Biochemist: The target is a DUF5666 domain-containing protein from Gammaproteobacteria, possibly just one domain of it: MIKNLRYSILLCGLFLSAAVLAHHSAALYDFQKVGTATGVIKEVKVNNPHLHLVLEVTDEKGTRDITYEGHSRNNLYRRGWRPGKLNVGDKITINFATPKDGSDGGYVAAITAQDGTQF

The starting binder is a nanobody, numbered sequentially along its chain: QVQLQESGGGLVQAGGSLRLSCAASGSIASINIVGWYRQAPGKQRELVAHSFRDGSTKYADSVKGRFTISRDNAKNTVYLQMNSLKPEDTAVYYCNAFDWASMDYPGDYWGQGTQVTVSS

Backbone model:
Amino acid sequence: MIKNLRYSILLCGLFLSAAVLAHHSAALYDFQKVGTATGVIKEVKVNNPHLHLVLEVTDEKGTRDITYEGHSRNNLYRRGWRPGKLNVGDKITINFATPKDGSDGGYVAAITAQDGTQF
Amino acid sequence: QVQLQESGGGLVQAGGSLRLSCAASGSIASINIVGWYRQAPGKQRELVAHSFRDGSTKYADSVKGRFTISRDNAKNTVYLQMNSLKPEDTAVYYCNAFDWASMDYPGDYWGQGTQVTVSS
């Protein structure tokens, strides 16, 4: 009983971690609806497990800060990103999967850096 | 786990064409992003083309109008048609598949690469 409970908790914990990430990914974003945004970087942290990005975007609703997530540091590095390519104040363009609930934000699928480098 | 295997590389004269293939060991229909990257000696790996799940595509500026990415979901294969090849296109070409919702963390799959050499 206790051994089965510990295994269930561990398996639940592993599933919860993967399921929470998968639920957040699959439930949060529609990869069949890809948007494009151009804006100025207000915050950027190229981290594992995910990029944290805040862009100042201007559209019909005005100028506002929008928070995105994206690929891990390791995955961006493998794609050619290097320290110094994404800095606060840079004007960049992103392609992103849109949130299913219609909110601002998204998952960054591609980046065009200010110097034109793409990853 | 999805395994990717590139083929179709080789030596070609400038102005020629090649078609790269990337065979996947599993279904690619639900894969969020498939793409091609390339790496020339002494350079960082760089984007060549993405194909997003909504059917939209993105190309590096240096290859726009010359290269075309496509998917064949029935064959679980991604293609890169390369026309009007230039010596600057010489590189190892890598296939990539990204599945955000994959239970196989991190969900980012790469092939071993295929060499493309364009002689002047």

Where do they meet?

Structural biologist: These structures and outcomes come from a prediction model, so real binding may differ. The target offers helical N75, R78 and R79, strand residues including V34, H71, N95 and Y107, and loops bearing F31, Q32 and R82. The nanobody's CDR1 and CDR2 lie against F31, Q32, V34 and A109, while its CDR3 and framework reach the arginines. That design is our first baseline, and each round mutates the best design so far.

Biochemist: Tell me what D108F, in the binder's CDR3, does to affinity.

Structural biologist: It sharply lowers predicted affinity. D108 rests against target N75 and forms a salt bridge with target R79. Phenylalanine adds bulk and removes the negative charge, which may be why no reliable pose emerges.

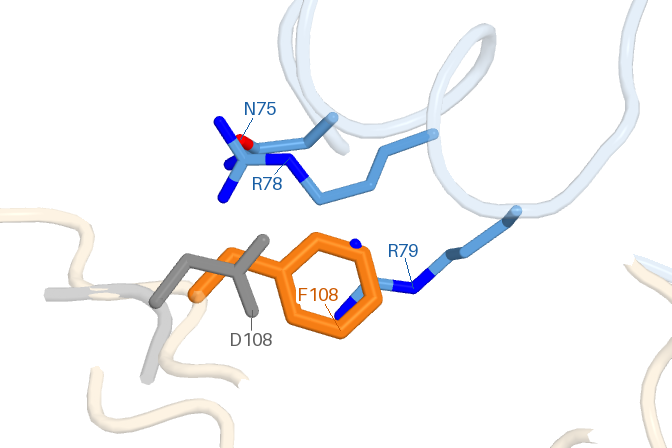
D108F overlaid on the baseline pose near target N75, R78 and R79, with the old side chain gray, the new one orange and target residues blue. Here and below, any dashes link polar atoms that lie close in one sampled model; the text follows the consensus of the predictions, so the two can differ.

Biochemist: Suppose F98L, Y105R and D108W were introduced into CDR3. What would happen to binding?

Structural biologist: It would probably weaken greatly, and the binder can't be placed with confidence. F98 lay against target H71 and Y107, whereas Y105 had no lasting contact. Tryptophan can't replace the salt bridge, but the three effects are inseparable.

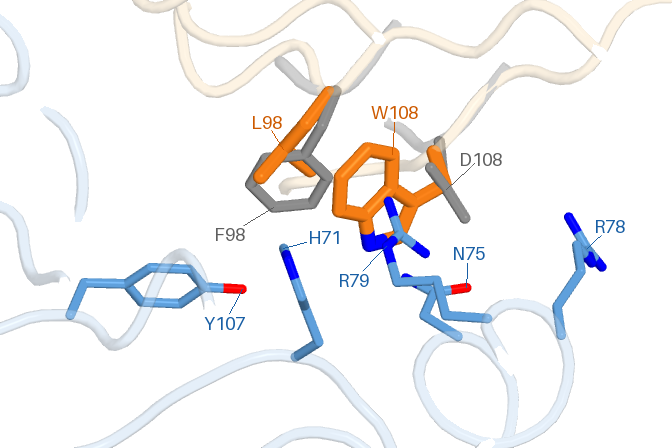
D108W and F98L overlaid on the baseline pose near target H71, R79 and Y107.

Biochemist: Predict the consequence of F98N for target engagement.

Structural biologist: Probably much weaker engagement. The small, polar asparagine only grazes target H71, N75 and R79, and loses Y107. Binder W100 picks up target A26, but that apparently can't make up for the missing ring.

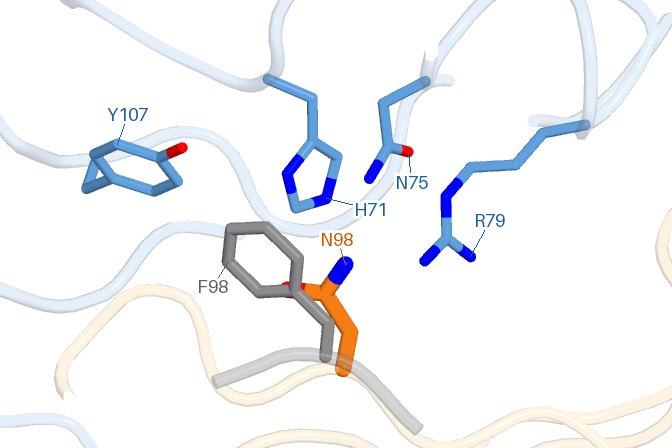
F98N near target H71, N75, R79 and Y107.

Biochemist: Would R53K, in CDR2, be a gain or a loss?

Structural biologist: Neither one, by prediction. Lysine lies against target F31 and Q32 just as arginine did, so either long, positive side chain seems to serve. The baseline keeps R53.

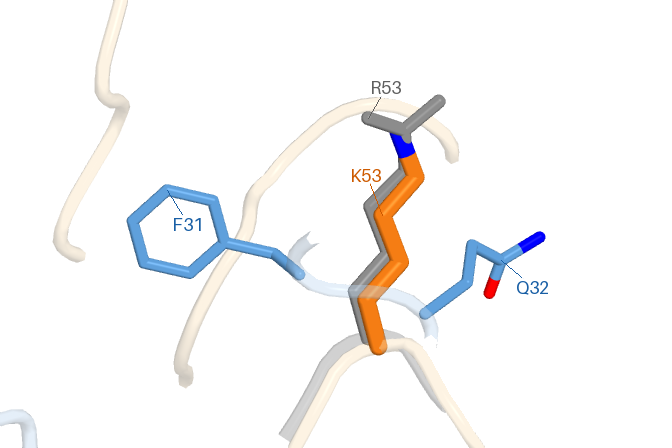
R53K beside target F31 and Q32.

Biochemist: Tell me what N96E, A101Y and D108N, all in CDR3, do to affinity.

Structural biologist: They lower predicted affinity steeply, leaving no dependable pose. N96 hydrogen-bonded to target R79, while A101 had no stable contact. Asparagine at 108 keeps aspartate's shape without its charge, and the new acid at 96 doesn't rescue the combination.

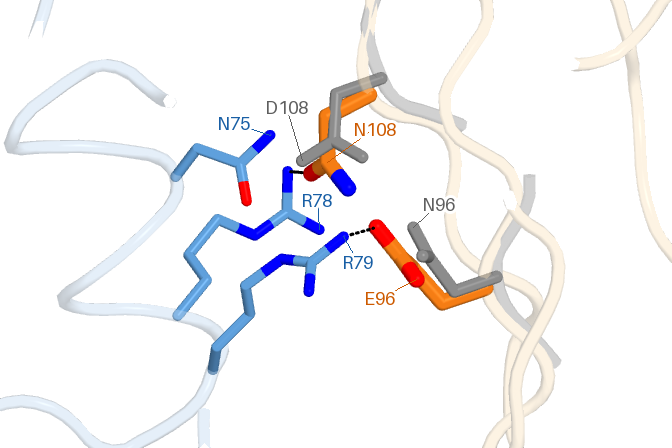
D108N and N96E near target N75, R78 and R79.

Biochemist: Suppose we had S56T in CDR2, with W100M and D108F. What happens to binding?

Structural biologist: It would likely be far weaker, with the pose uncertain. S56 only brushed target V34, but W100, in CDR3, nestled against target Y29, F31, H50 and Y107. D108F was costly alone, so this says little about its companions.

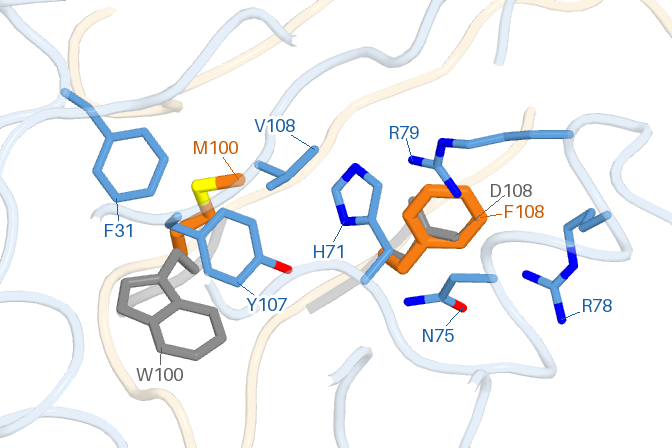
W100M and D108F overlaid on the baseline pose near target F31, R79 and Y107.

Biochemist: Predict the consequence of N32P in CDR1, D54N in CDR2 and D108S.

Structural biologist: Probably far weaker engagement, with no convincing placement. N32 touched target F31, and D54 lay against target Q32 and V34, hydrogen-bonding to V34's backbone. Proline could strain CDR1 and serine removes the charge facing target R79, but neither is isolated here.

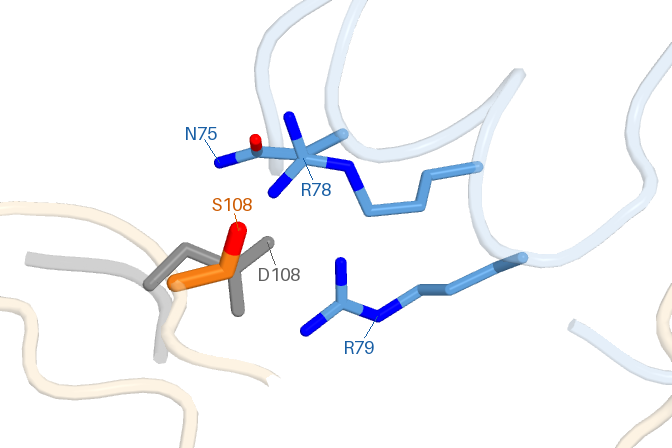
D108S overlaid on the baseline pose near target N75, R78 and R79.

Biochemist: Would F98S be a gain or a loss?

Structural biologist: A large predicted loss. Serine hydrogen-bonds to target R79 but gives up H71 and Y107. Binder W100 trades target Y29 for A109, and D108 slips off target N75. A new hydrogen bond seems poor payment for the ring's packing.

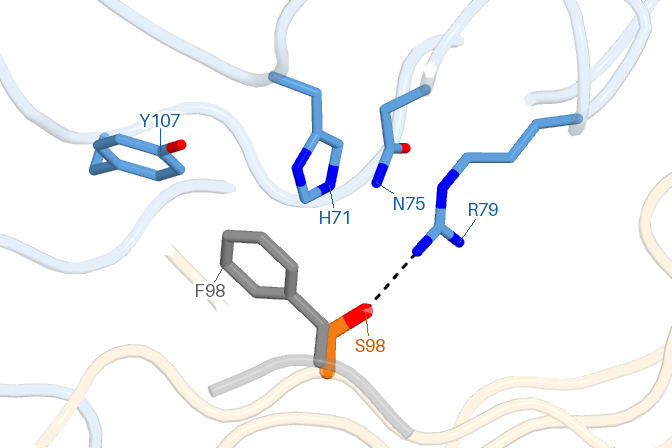
F98S near target H71, N75, R79 and Y107.

Biochemist: Tell me what F98L alone does to affinity.

Structural biologist: It lowers predicted affinity greatly. Leucine keeps target H71 but misses Y107, and binder D108 again loses target N75. Hydrophobicity seems insufficient: spanning those two target rings probably takes a broad, flat side chain.

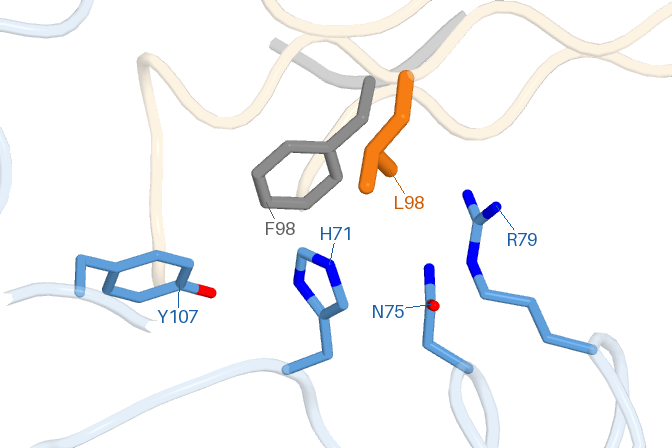
F98L near target H71, N75, R79 and Y107.

Biochemist: Suppose M103P went into CDR3. What would happen to binding?

Structural biologist: It would likely improve, and this becomes the baseline. Neither residue holds a lasting contact with the target, so contacts don't explain it. Proline restricts the backbone and might steady the loop.

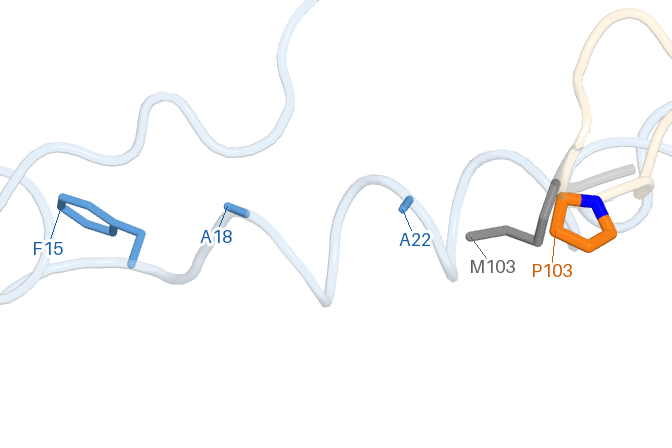
M103P with target F15, A18 and A22.

Biochemist: Predict the consequence of D54E, W100L and D108F on that baseline.

Structural biologist: Probably much weaker engagement, and no trustworthy pose. Leucine can't make the side-chain hydrogen bond that tryptophan can, and W100 now bonds to target S25's backbone. Glutamate lengthens the acid beside target V34. Still, D108F could account for the drop by itself.

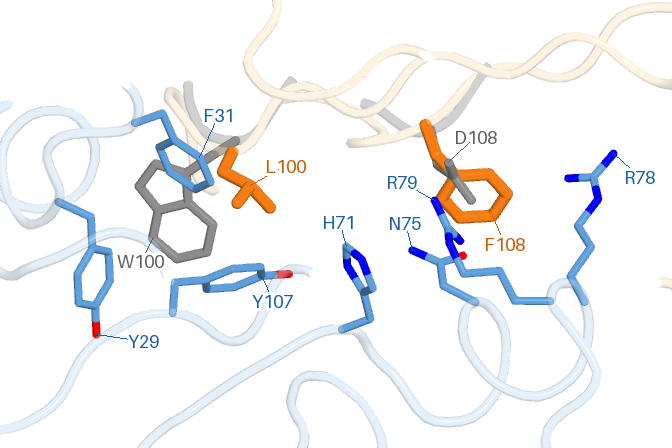
W100L and D108F overlaid on the baseline pose near target F31, R79 and Y107.

Biochemist: Would K58L, in CDR2, be a gain or a loss?

Structural biologist: Neither one is predicted, so it isn't kept. Lysine hydrogen-bonded to target N95 and T112 and touched A110; leucine simply leans on N95. Binder H50, F52 and R53 also lose target A110, N95 and Q32, respectively. Those hydrogen bonds appear dispensable.

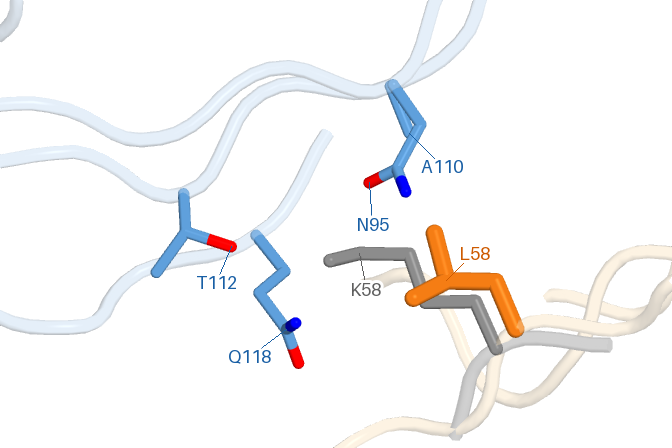
K58L near target N95, A110, T112 and Q118.

Biochemist: Tell me what D108M does to affinity.

Structural biologist: Predicted affinity falls a long way, and the pose is unresolved. Methionine is flexible but uncharged, so it can't pair with target R79. Phenylalanine's rigid ring was probably not the only problem.

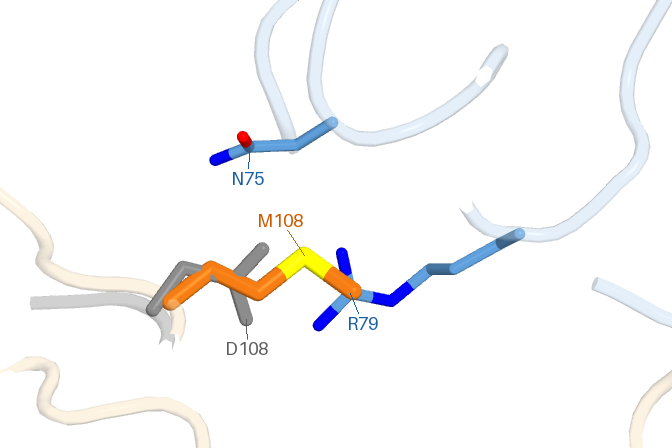
D108M overlaid on the baseline pose near target N75 and R79.

Biochemist: Suppose D54T, W100Y and D108E were introduced. What would happen to binding?

Structural biologist: It would probably weaken a great deal, although a pose survives. E108 forms salt bridges with target R78 and R79 and hydrogen-bonds to N75. Y100 exchanges target S25 and H50 for A26 and a hydrogen bond to E69. T54 keeps target Q32 but loses V34, and binder K58 loses target A110 and T112. The contacts single out no culprit, but an acid at 108 is evidently no guarantee.

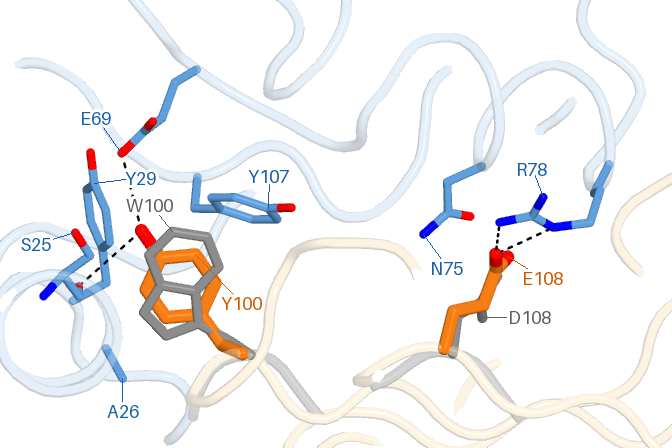
W100Y and D108E near target A26, E69, N75, R78 and Y107.

Biochemist: Predict the consequence of D108S alone.

Structural biologist: Probably far weaker engagement, with no settled pose. Serine is small and polar, so bulk can't be the explanation. The common thread with phenylalanine and methionine is the lost charge opposite target R79.

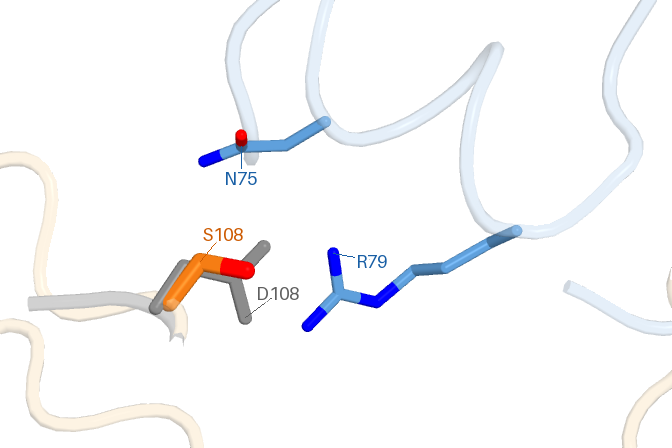
D108S overlaid on the baseline pose near target N75 and R79.

Biochemist: Would D54Q, K58L and W100L together be a gain or a loss?

Structural biologist: A predicted gain, and all three enter the baseline. L100 sits against target A26, F31 and Y107, giving up S25, Y29 and H50. Q54 keeps target Q32 without V34, L58 leans on target N95, and binder F52 gains target F31 while losing N95. Hydrophobic packing around F31 may fit better. K58L alone changed little, but no single mutation can be credited.

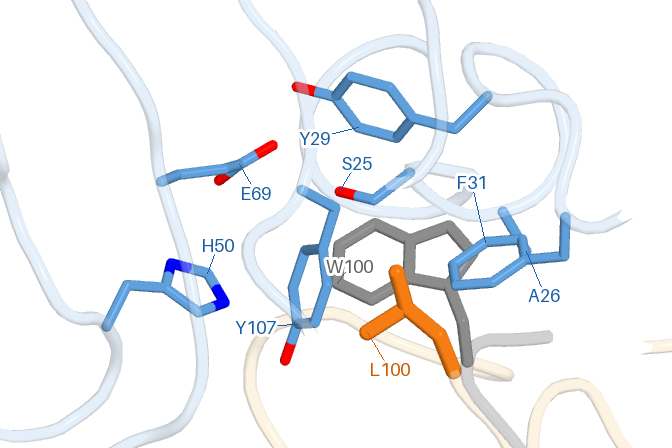
W100L near target S25, A26, Y29, F31, H50 and Y107.

Biochemist: Tell me what P103I does to affinity.

Structural biologist: It leaves predicted affinity about unchanged. In this baseline, P103 touches target H50; isoleucine keeps that and adds target H24 and S25, to no apparent benefit. So proline's rigidity isn't essential here, though P103 stays.

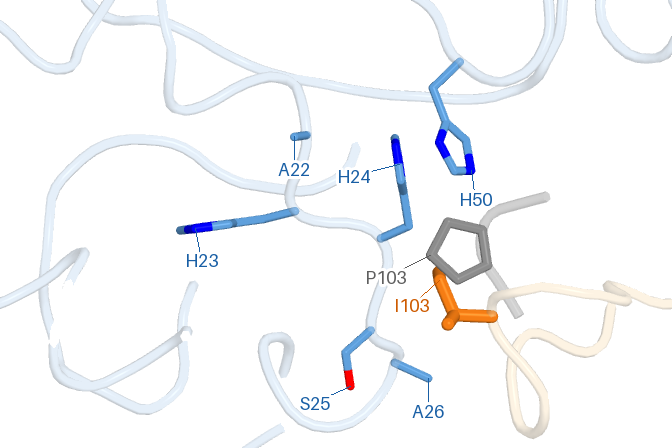
P103I near target H24, S25 and H50.

Biochemist: Suppose S56Q were introduced. What would happen to binding?

Structural biologist: Probably little change, and the baseline keeps serine. S56 just skims target Q32 and V34, whereas the longer glutamine lies against V34 and hydrogen-bonds to its backbone. That bond may merely replace one with water.

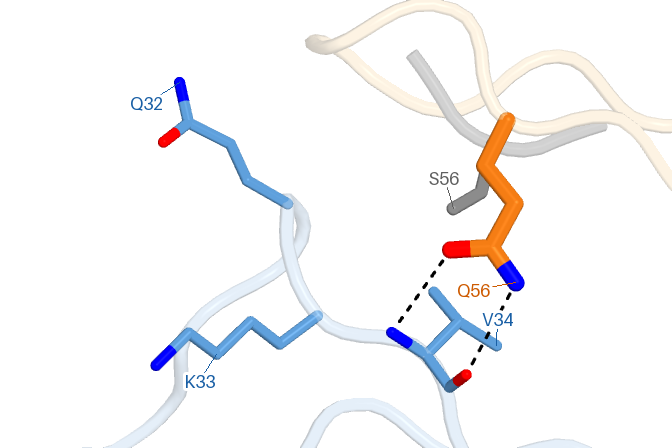
S56Q near target Q32, K33 and V34.

Biochemist: Predict the consequence of N32A, P103D and D108L.

Structural biologist: Probably much weaker engagement, without a credible pose. Alanine shortens the side chain touching target F31, and aspartate brings charge beside target H50. Leucine removes D108's salt bridges, which now reach both target R78 and R79. That is the likeliest cause, though it isn't isolated.

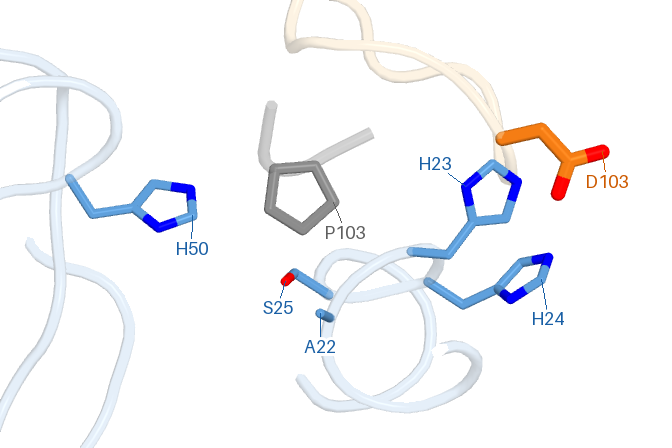
P103D overlaid on the baseline pose near target H24, S25 and H50.

Biochemist: Which design comes out best overall?

Structural biologist: The one carrying D54Q, K58L, W100L and M103P. It has a confidently modelled interface and is predicted to bind far better than the start: QVQLQESGGGLVQAGGSLRLSCAASGSIASINIVGWYRQAPGKQRELVAHSFRQGSTLYADSVKGRFTISRDNAKNTVYLQMNSLKPEDTAVYYCNAFDLASPDYPGDYWGQGTQVTVSS

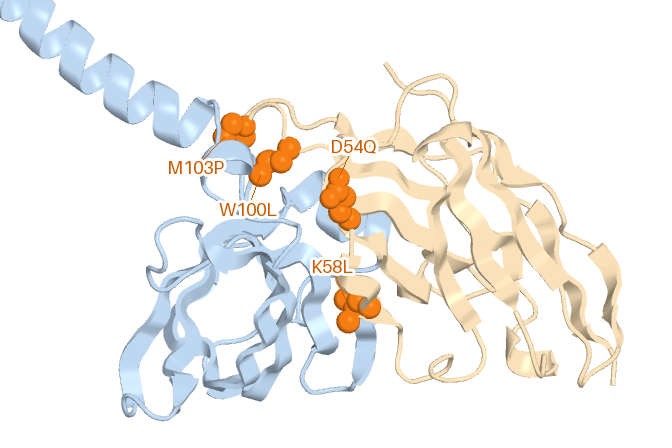
The final complex, target pale blue and binder pale orange, with side chains that differ from the start as orange spheres.

Biochemist: So what does this target want from a binder?

Structural biologist: The predictions favor aspartate at binder position 108, facing target R78 and R79, and phenylalanine at 98, spanning target H71 and Y107. Binder Y37, N96 and W110 also meet target R79, while Q44 bonds to target R82 and L47 to target Q118, though none of these was varied alone.

Around target F31, they favor hydrophobic packing from binder I33, F52 and L100, with that leucine supported only alongside Q54 and L58. Proline is preferred to methionine at 103, and isoleucine does about as well in the final design. Positions 53, 56 and 58 tolerate the single substitutions tried.

Avoid neutralizing 108 or shrinking 98, and don't assume that an extra contact or hydrogen bond will improve predicted binding.